A nanobody against a PRC-barrel protein from Aureimonas

The target is a PRC-barrel domain-containing protein from Aureimonas.

Target sequence: MTFRTLGLATTLAAFTFGASAQAQVVRIIELEDNVIVPAFNISVGELEKQALTDAAGNRIGDIEEVIGTAENGPTALVIDLENSDLDVIVPLERFQNTNGVLTVNMTPEELAALPAYDD

Starting nanobody: QLQLVESGGGLVQPGGSLRLSCEASGFSSNTDYMGWYRQAPGKQRELVAYIGSGDRTLYADSVKGRFTISRDNAKNTVYLQMNSLRPEDTAIYYCAKIDFGSSRTFDIYWGKGTPVTVSS

The site comprises the target strand Q24 to E30, a patch with acidic E64, E65 and D87 and nonpolar I67 and I89, and a helix and loop spanning E110 to D118. The binder's CDR3 pairs with the strand through backbone hydrogen bonds and reaches over the patch, while CDR2 meets the helix and loop. Numbering is sequential along each chain, not an antibody scheme. All structures and outcomes here are computed predictions, not laboratory measurements. Each candidate is compared with its parent, the best design so far.

1. R56->M/I108->W alters an arginine resting on target A113 and an isoleucine that touches target I28 and pairs with the V26 backbone. Predicted affinity is down, and the parent stays. The candidate has no reliable pose, so contacts cannot explain the loss, though tryptophan may be too bulky beside the strand.

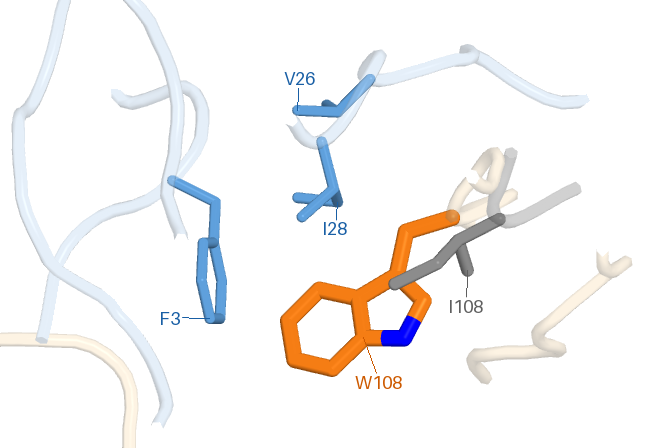
I108->W laid onto the parent's pose, with the old side chain gray, the new one orange and target F3, V26 and I28 blue. Throughout, dashed lines are the polar contacts of just the one model drawn; some don't hold up in repeat predictions, and the text doesn't count them.

2. Y33->W/R104->Y replaces a tyrosine grazing target P115 and A116, and an arginine that lies against target E30, E65 and Y117 and forms a salt bridge with D87. If the binder takes on this pair, its engagement will likely be preserved; the parent is kept. W33 meets target P115, while Y104 keeps the arginine's neighbors, adds V78 and hydrogen-bonds to D87. Binder F106 loses target Y117. A long polar aromatic may partly stand in for the charge.

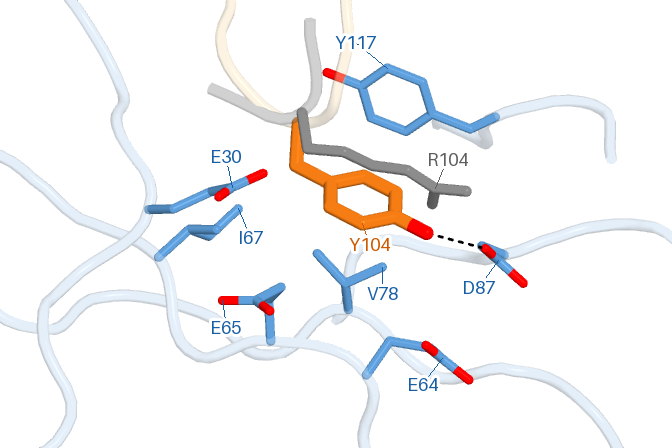
R104->Y among target E30, E65, V78, D87 and Y117.

3. L58->Y/T105->S changes a leucine against target E110 and L114 and a threonine against target I29. For binding, the pair is predicted to be beneficial, and this candidate becomes the parent. Y58 lies on target A113 and L114, while S105 only skims the strand. The broad ring may cover the end of the helix better, though neither substitution is tested alone.

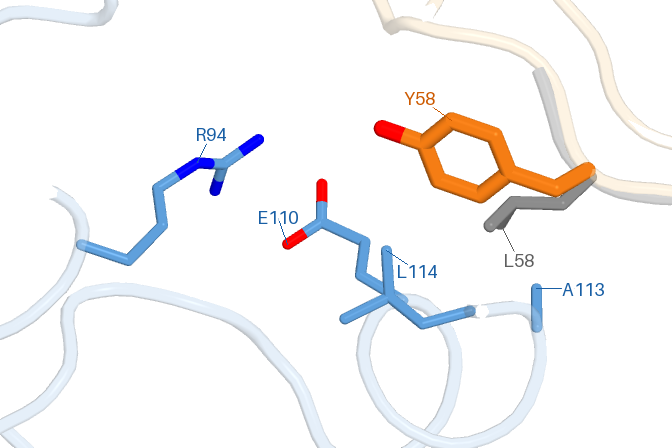
L58->Y near target R94, E110, A113 and L114, with the old binder laid onto the new pose.

4. S28->T/S103->G replaces one serine with no lasting target contact and another that brushes target Y117. Predicted affinity is up, and both substitutions are carried forward. T28 still has no steady partner and G103 still brushes the same tyrosine, so contacts do not explain the gain. Glycine may let CDR3 turn more easily.

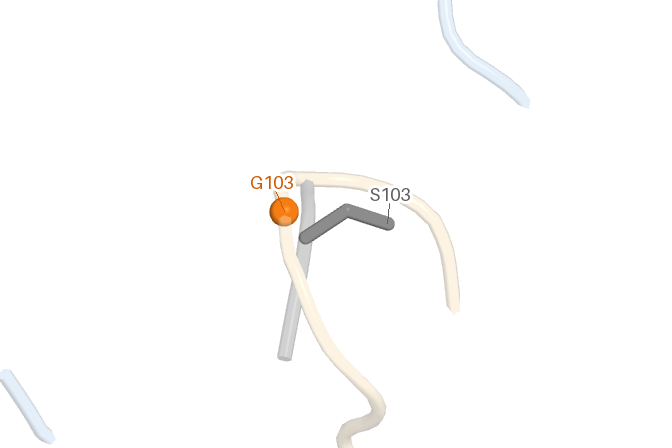
S103->G, with no target residue near enough to draw.

5. Y50->L/S53->Y exchanges a tyrosine on target P115 and a serine at the fringe of target D118. With these substitutions, engagement will likely be greatly impaired, and the parent stands. L50 still meets the proline, but Y53 finds no steady partner. Binder Y33 settles on target L114 and P115, and binder Y58 trades target A113 for M106. Aromatic rings stack well on proline, an interaction leucine may fail to replace.

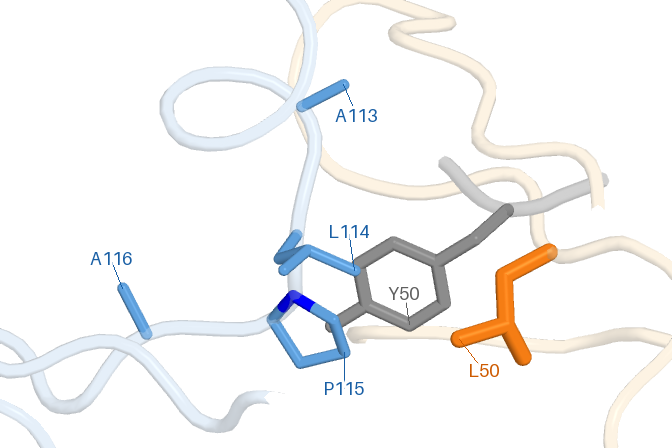
Y50->L beside target A113, L114, P115 and A116.

6. Y50->I/I108->Y alters the same ring on target P115 and the isoleucine at target V26 and I28. The pair is predicted to be strongly detrimental to binding and is dropped. Both new residues keep those partners, but the pose shifts and binder R104 loses its salt bridge to target D87. Changed shapes at either position may seat the binder less well.

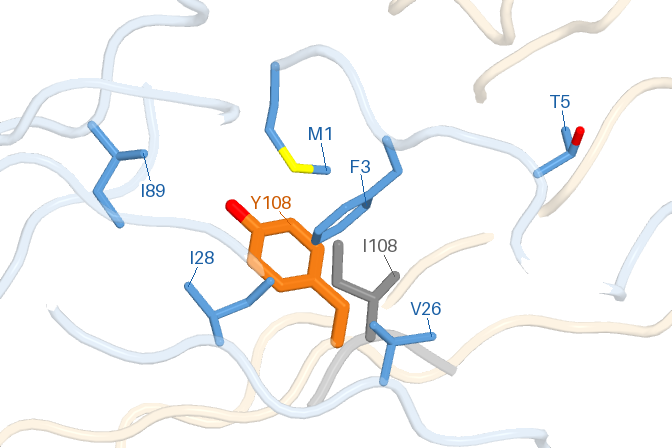
I108->Y with target V26, I28 and I89.

7. Y33->N/F100->M replaces a tyrosine now hydrogen-bonded to target D118 and a phenylalanine against target I89, A116 and Y117. Computed affinity is sharply down, leaving the parent in place. N33 has no steady contact, M100 keeps the ring's partners, and binder L4 and D61 gain target A23 and R94, respectively. These contacts do not explain the loss, but flexible methionine may fill the space less well than a flat ring.

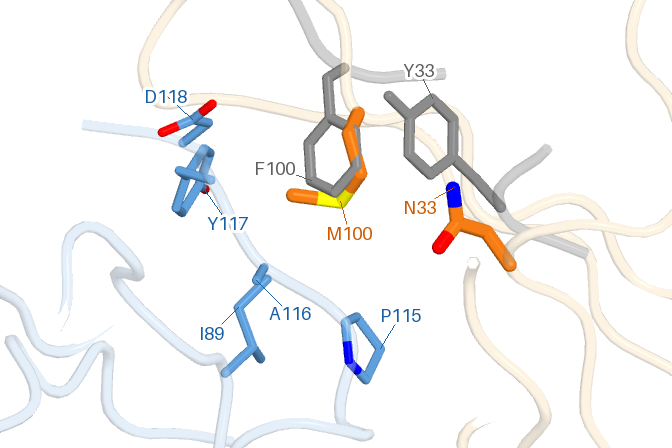
F100->M and Y33->N near target I89, A116, Y117 and D118.

8. Y33->N/D99->E changes the tyrosine bonded to target D118 together with an aspartate that has no steady target contact. If the binder adopts both, its engagement will likely be enhanced, and this candidate is the new parent. N33 grazes target A116 and D118, E99 has no steady partner, and binder R104 gains a backbone hydrogen bond with target E30. The benefit may be indirect, through loop shape. Since candidate 7 shares Y33->N, its loss probably reflects F100->M.

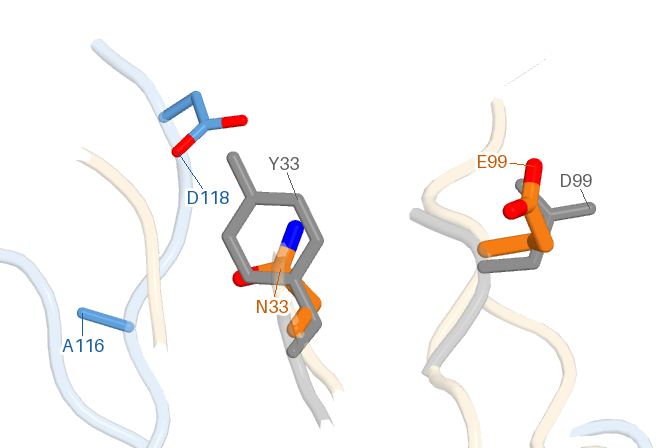
Y33->N and D99->E with target A116 and D118.

9. N33->Q/G103->Y enlarges two residues in light contact, the first with target A116 and D118, the second with target E30 and Y117. For binding, this is modelled as strongly detrimental, and the parent is retained. Q33 brushes only target A116, and Y103 only target E30. Binder R104 loses its backbone bond with target E30 and its packing against D87, suggesting that a bulky neighbor may disturb it.

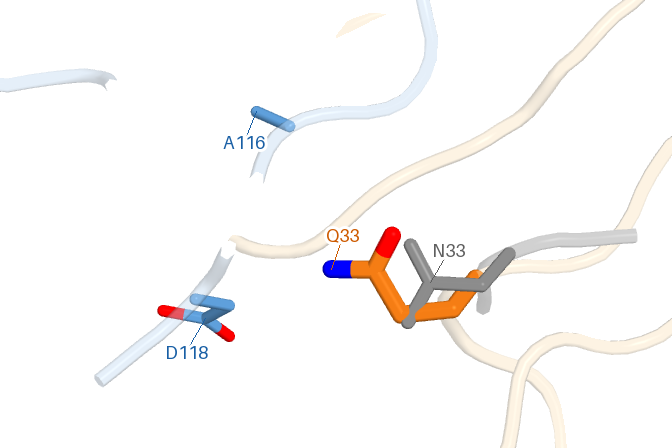
N33->Q beside target A116 and D118.

10. R104->H/F106->Q replaces an arginine now salt-bridged to target E64 and D87 and a phenylalanine nestled among target I28, I67, I89 and Y117. Predicted affinity falls steeply, and neither substitution is kept. No dependable pose emerges. Histidine is short and mostly uncharged for an acidic patch, and glutamine is polar for a hydrophobic one, so either could be responsible.

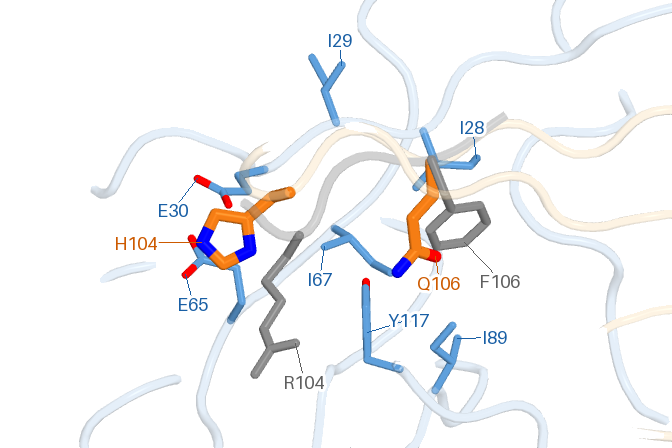
R104->H and F106->Q laid onto the parent's pose, near target I28, E30, E65, I67, I89 and Y117.

11. Y58->L/I108->Y changes a tyrosine that covers target A113 and L114 and now hydrogen-bonds to R94, along with the isoleucine at target V26 and I28. With this pair, engagement will likely be much impaired, so the parent remains. Of the tyrosine's partners, L58 keeps only target L114, while Y108 retains the strand contacts. The loss fits a useful ring at binder position 58, although extra bulk at 108 may also contribute.

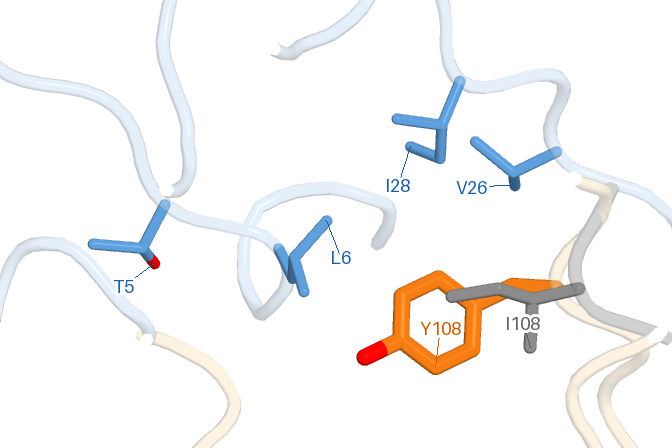
I108->Y with target T5, L6, V26 and I28.

12. Y50->T/Y109->P replaces one tyrosine on target P115 and another on target A23 and V25. The predicted effect on binding is severely detrimental, and the candidate is set aside. It cannot be placed reliably on the target. Proline lacks an amide hydrogen and may distort the paired strand, while threonine offers target P115 little surface.

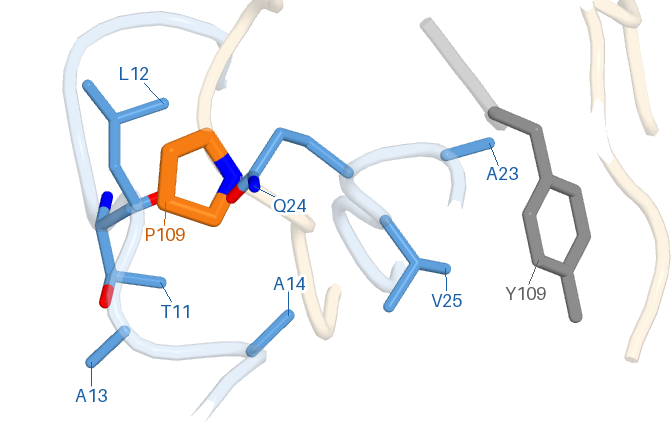
Y109->P laid onto the parent's pose, beside target A23, Q24 and V25.

13. R56->L/Y58->L alters an arginine now hydrogen-bonded to the backbone of target A112, A113 and L114, and the tyrosine at target R94, A113 and L114. Modelled affinity is far lower, and the parent holds. L56 rests on target A112 and A113 and L58 on target E110, without those hydrogen bonds. Exposed carbonyls at a helix end suit a positive donor, which may be why nonpolar contact is a poor exchange here.

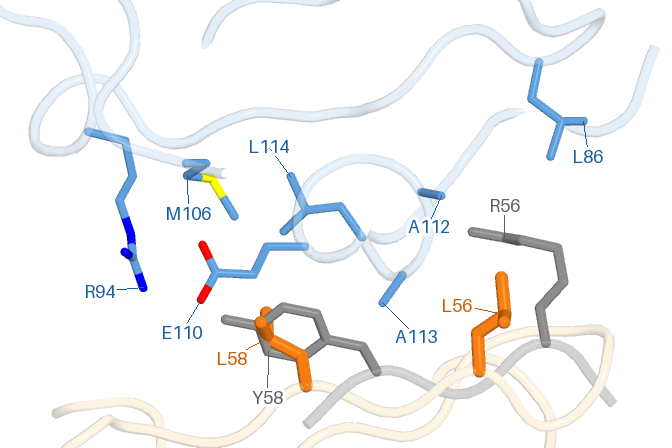
R56->L and Y58->L with target R94, E110, A112, A113 and L114.

14. I108->L/Y109->D changes adjacent residues whose side chains touch target I28 and target A23 and V25, respectively. If the binder takes these on, its engagement will likely be greatly impaired; neither is adopted. L108 keeps its backbone bond to target V26 but loses I28, and D109 only skims the strand. Binder L2 and Q3 also lose target A23 and A21. Strand pairing seems to need close nonpolar packing alongside it.

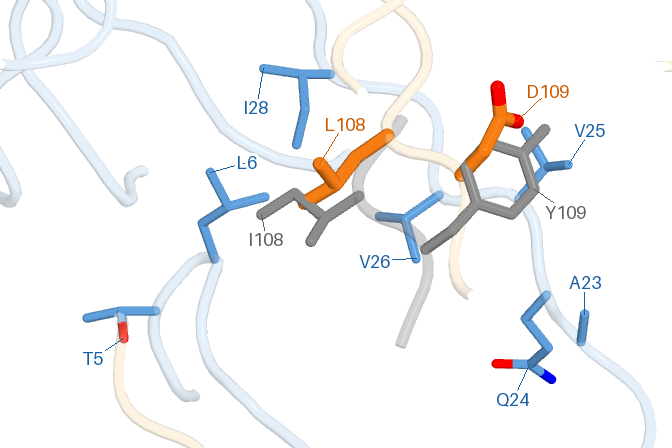
I108->L and Y109->D along target A23, Q24, V25, V26 and I28.

15. R104->T/Y109->T shortens the arginine bridging target E64 and D87 and the tyrosine over target A23 and V25. For binding, this is expected to be highly detrimental, and the parent is unchanged. T104 hydrogen-bonds with target E30 and Y117 but forms no salt bridge, and T109 retains only target V25. Since tyrosine at 104 is tolerated in candidate 2, reach toward target D87 may matter as much as charge.

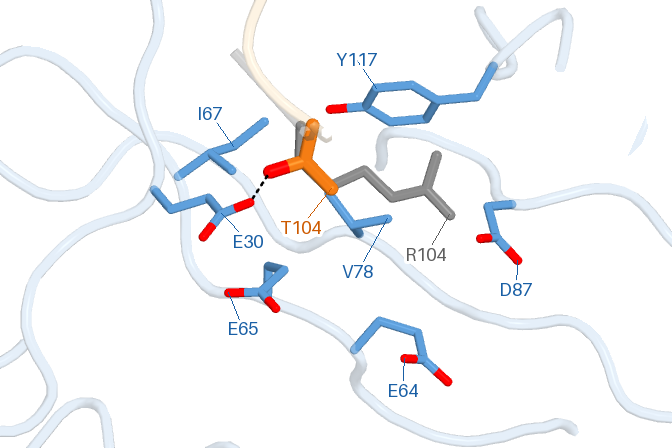
R104->T among target E30, E64, E65, D87 and Y117.

16. F100->I/I108->V trims the side chain on target A116 and Y117 and the one on target I28. Predicted affinity is sharply down, and the parent stays. I100 keeps both partners, whereas V108 holds the backbone of target V26 but misses I28. CDR2 contacts rearrange, and binder R104 loses its backbone bond with target E30. The smaller side chains probably leave the interface less well filled.

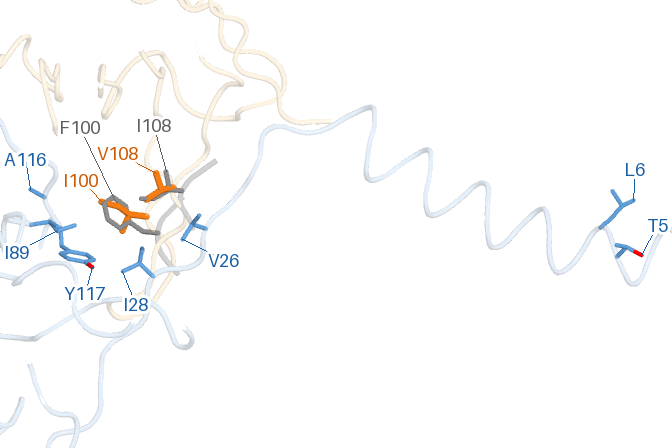
F100->I and I108->V near target V26, I28, I89, A116 and Y117.

17. T31->N/I98->R replaces a threonine without steady target contact and an isoleucine against target P115. With both in place, engagement will likely be severely impaired, and they are not carried forward. N31 has no steady partner, and R98 bonds to the backbone of target A116 in a shifted pose. Binder R104 gains salt bridges to target E30 and E65, but binder F100 leaves target A116 and Y117. New polar contacts apparently do not repay the lost packing.

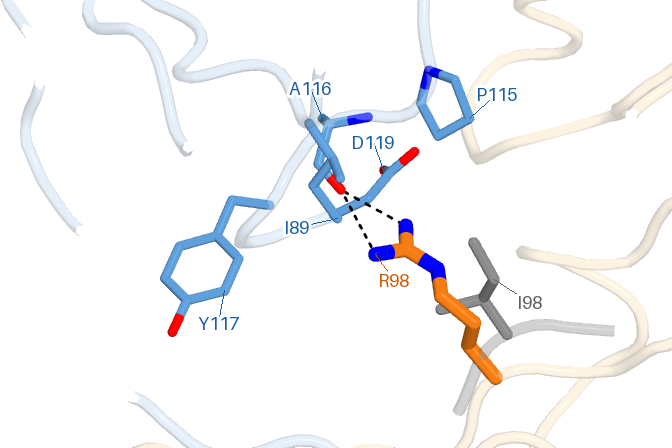
I98->R beside target I89, P115, A116 and Y117.

18. R56->I/S105->Q changes the arginine bonded to the backbone of target A112 to L114 and a serine skimming target R27 to E30. The pair is predicted to be detrimental to binding, and the parent is kept. I56 touches only target A113, and Q105 meets target I29. Binder K112 gains target S20, while binder R104 loses its backbone bond with target E30. Lost hydrogen bonds plausibly outweigh the added packing.

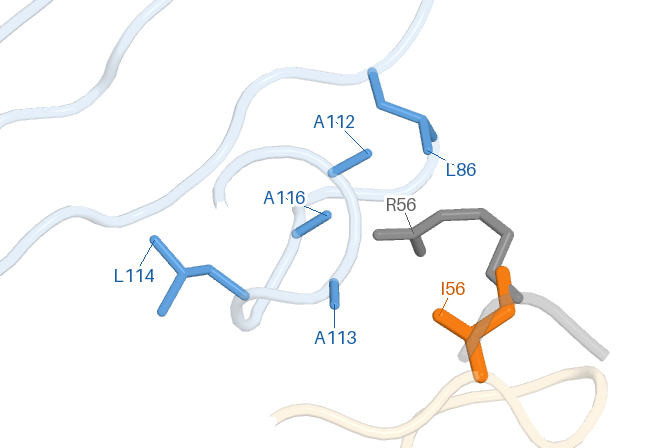
R56->I with target L86, A112, A113, L114 and A116.

The best design overall is candidate 8, which carries S28->T/Y33->N/L58->Y/D99->E/S103->G/T105->S. It is predicted to bind far better than the starting nanobody, with a confidently modelled interface.

Final sequence: QLQLVESGGGLVQPGGSLRLSCEASGFTSNTDNMGWYRQAPGKQRELVAYIGSGDRTYYADSVKGRFTISRDNAKNTVYLQMNSLRPEDTAIYYCAKIEFGSGRSFDIYWGKGTPVTVSS

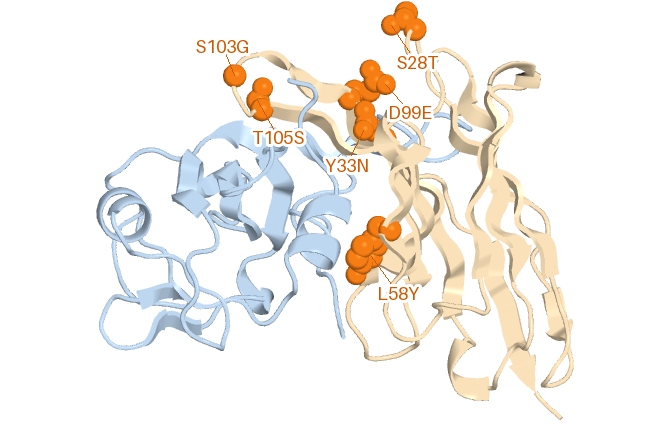
The whole final complex, with the target pale blue, the binder pale orange and the side chains that differ from the start as orange spheres.

The predictions favor a binder whose F106, I108 and W110 pair with the backbone of target I28, V26 and Q24. Around that pairing, they favor aromatic rings at binder positions 100, 106 and 109 and isoleucine at 108. Binder position 104 suits a long side chain able to bond to target D87, such as arginine or possibly tyrosine. Binder Y50 and I98 cover target P115, binder R56 donates hydrogen bonds to the end of the helix, and binder Y58 combines packing there with a bond to target R94. Small residues at binder positions 103 and 105 accompany predicted gains, as do binder T28, N33 and E99, all with little direct contact.

Because substitutions come in pairs, each of these preferences is an inference. Together, the predictions argue against removing the rings at binder positions 50, 58, 100, 106 and 109, reshaping 108, shortening 104, making 56 nonpolar, or placing charge at 98 or bulk at 103.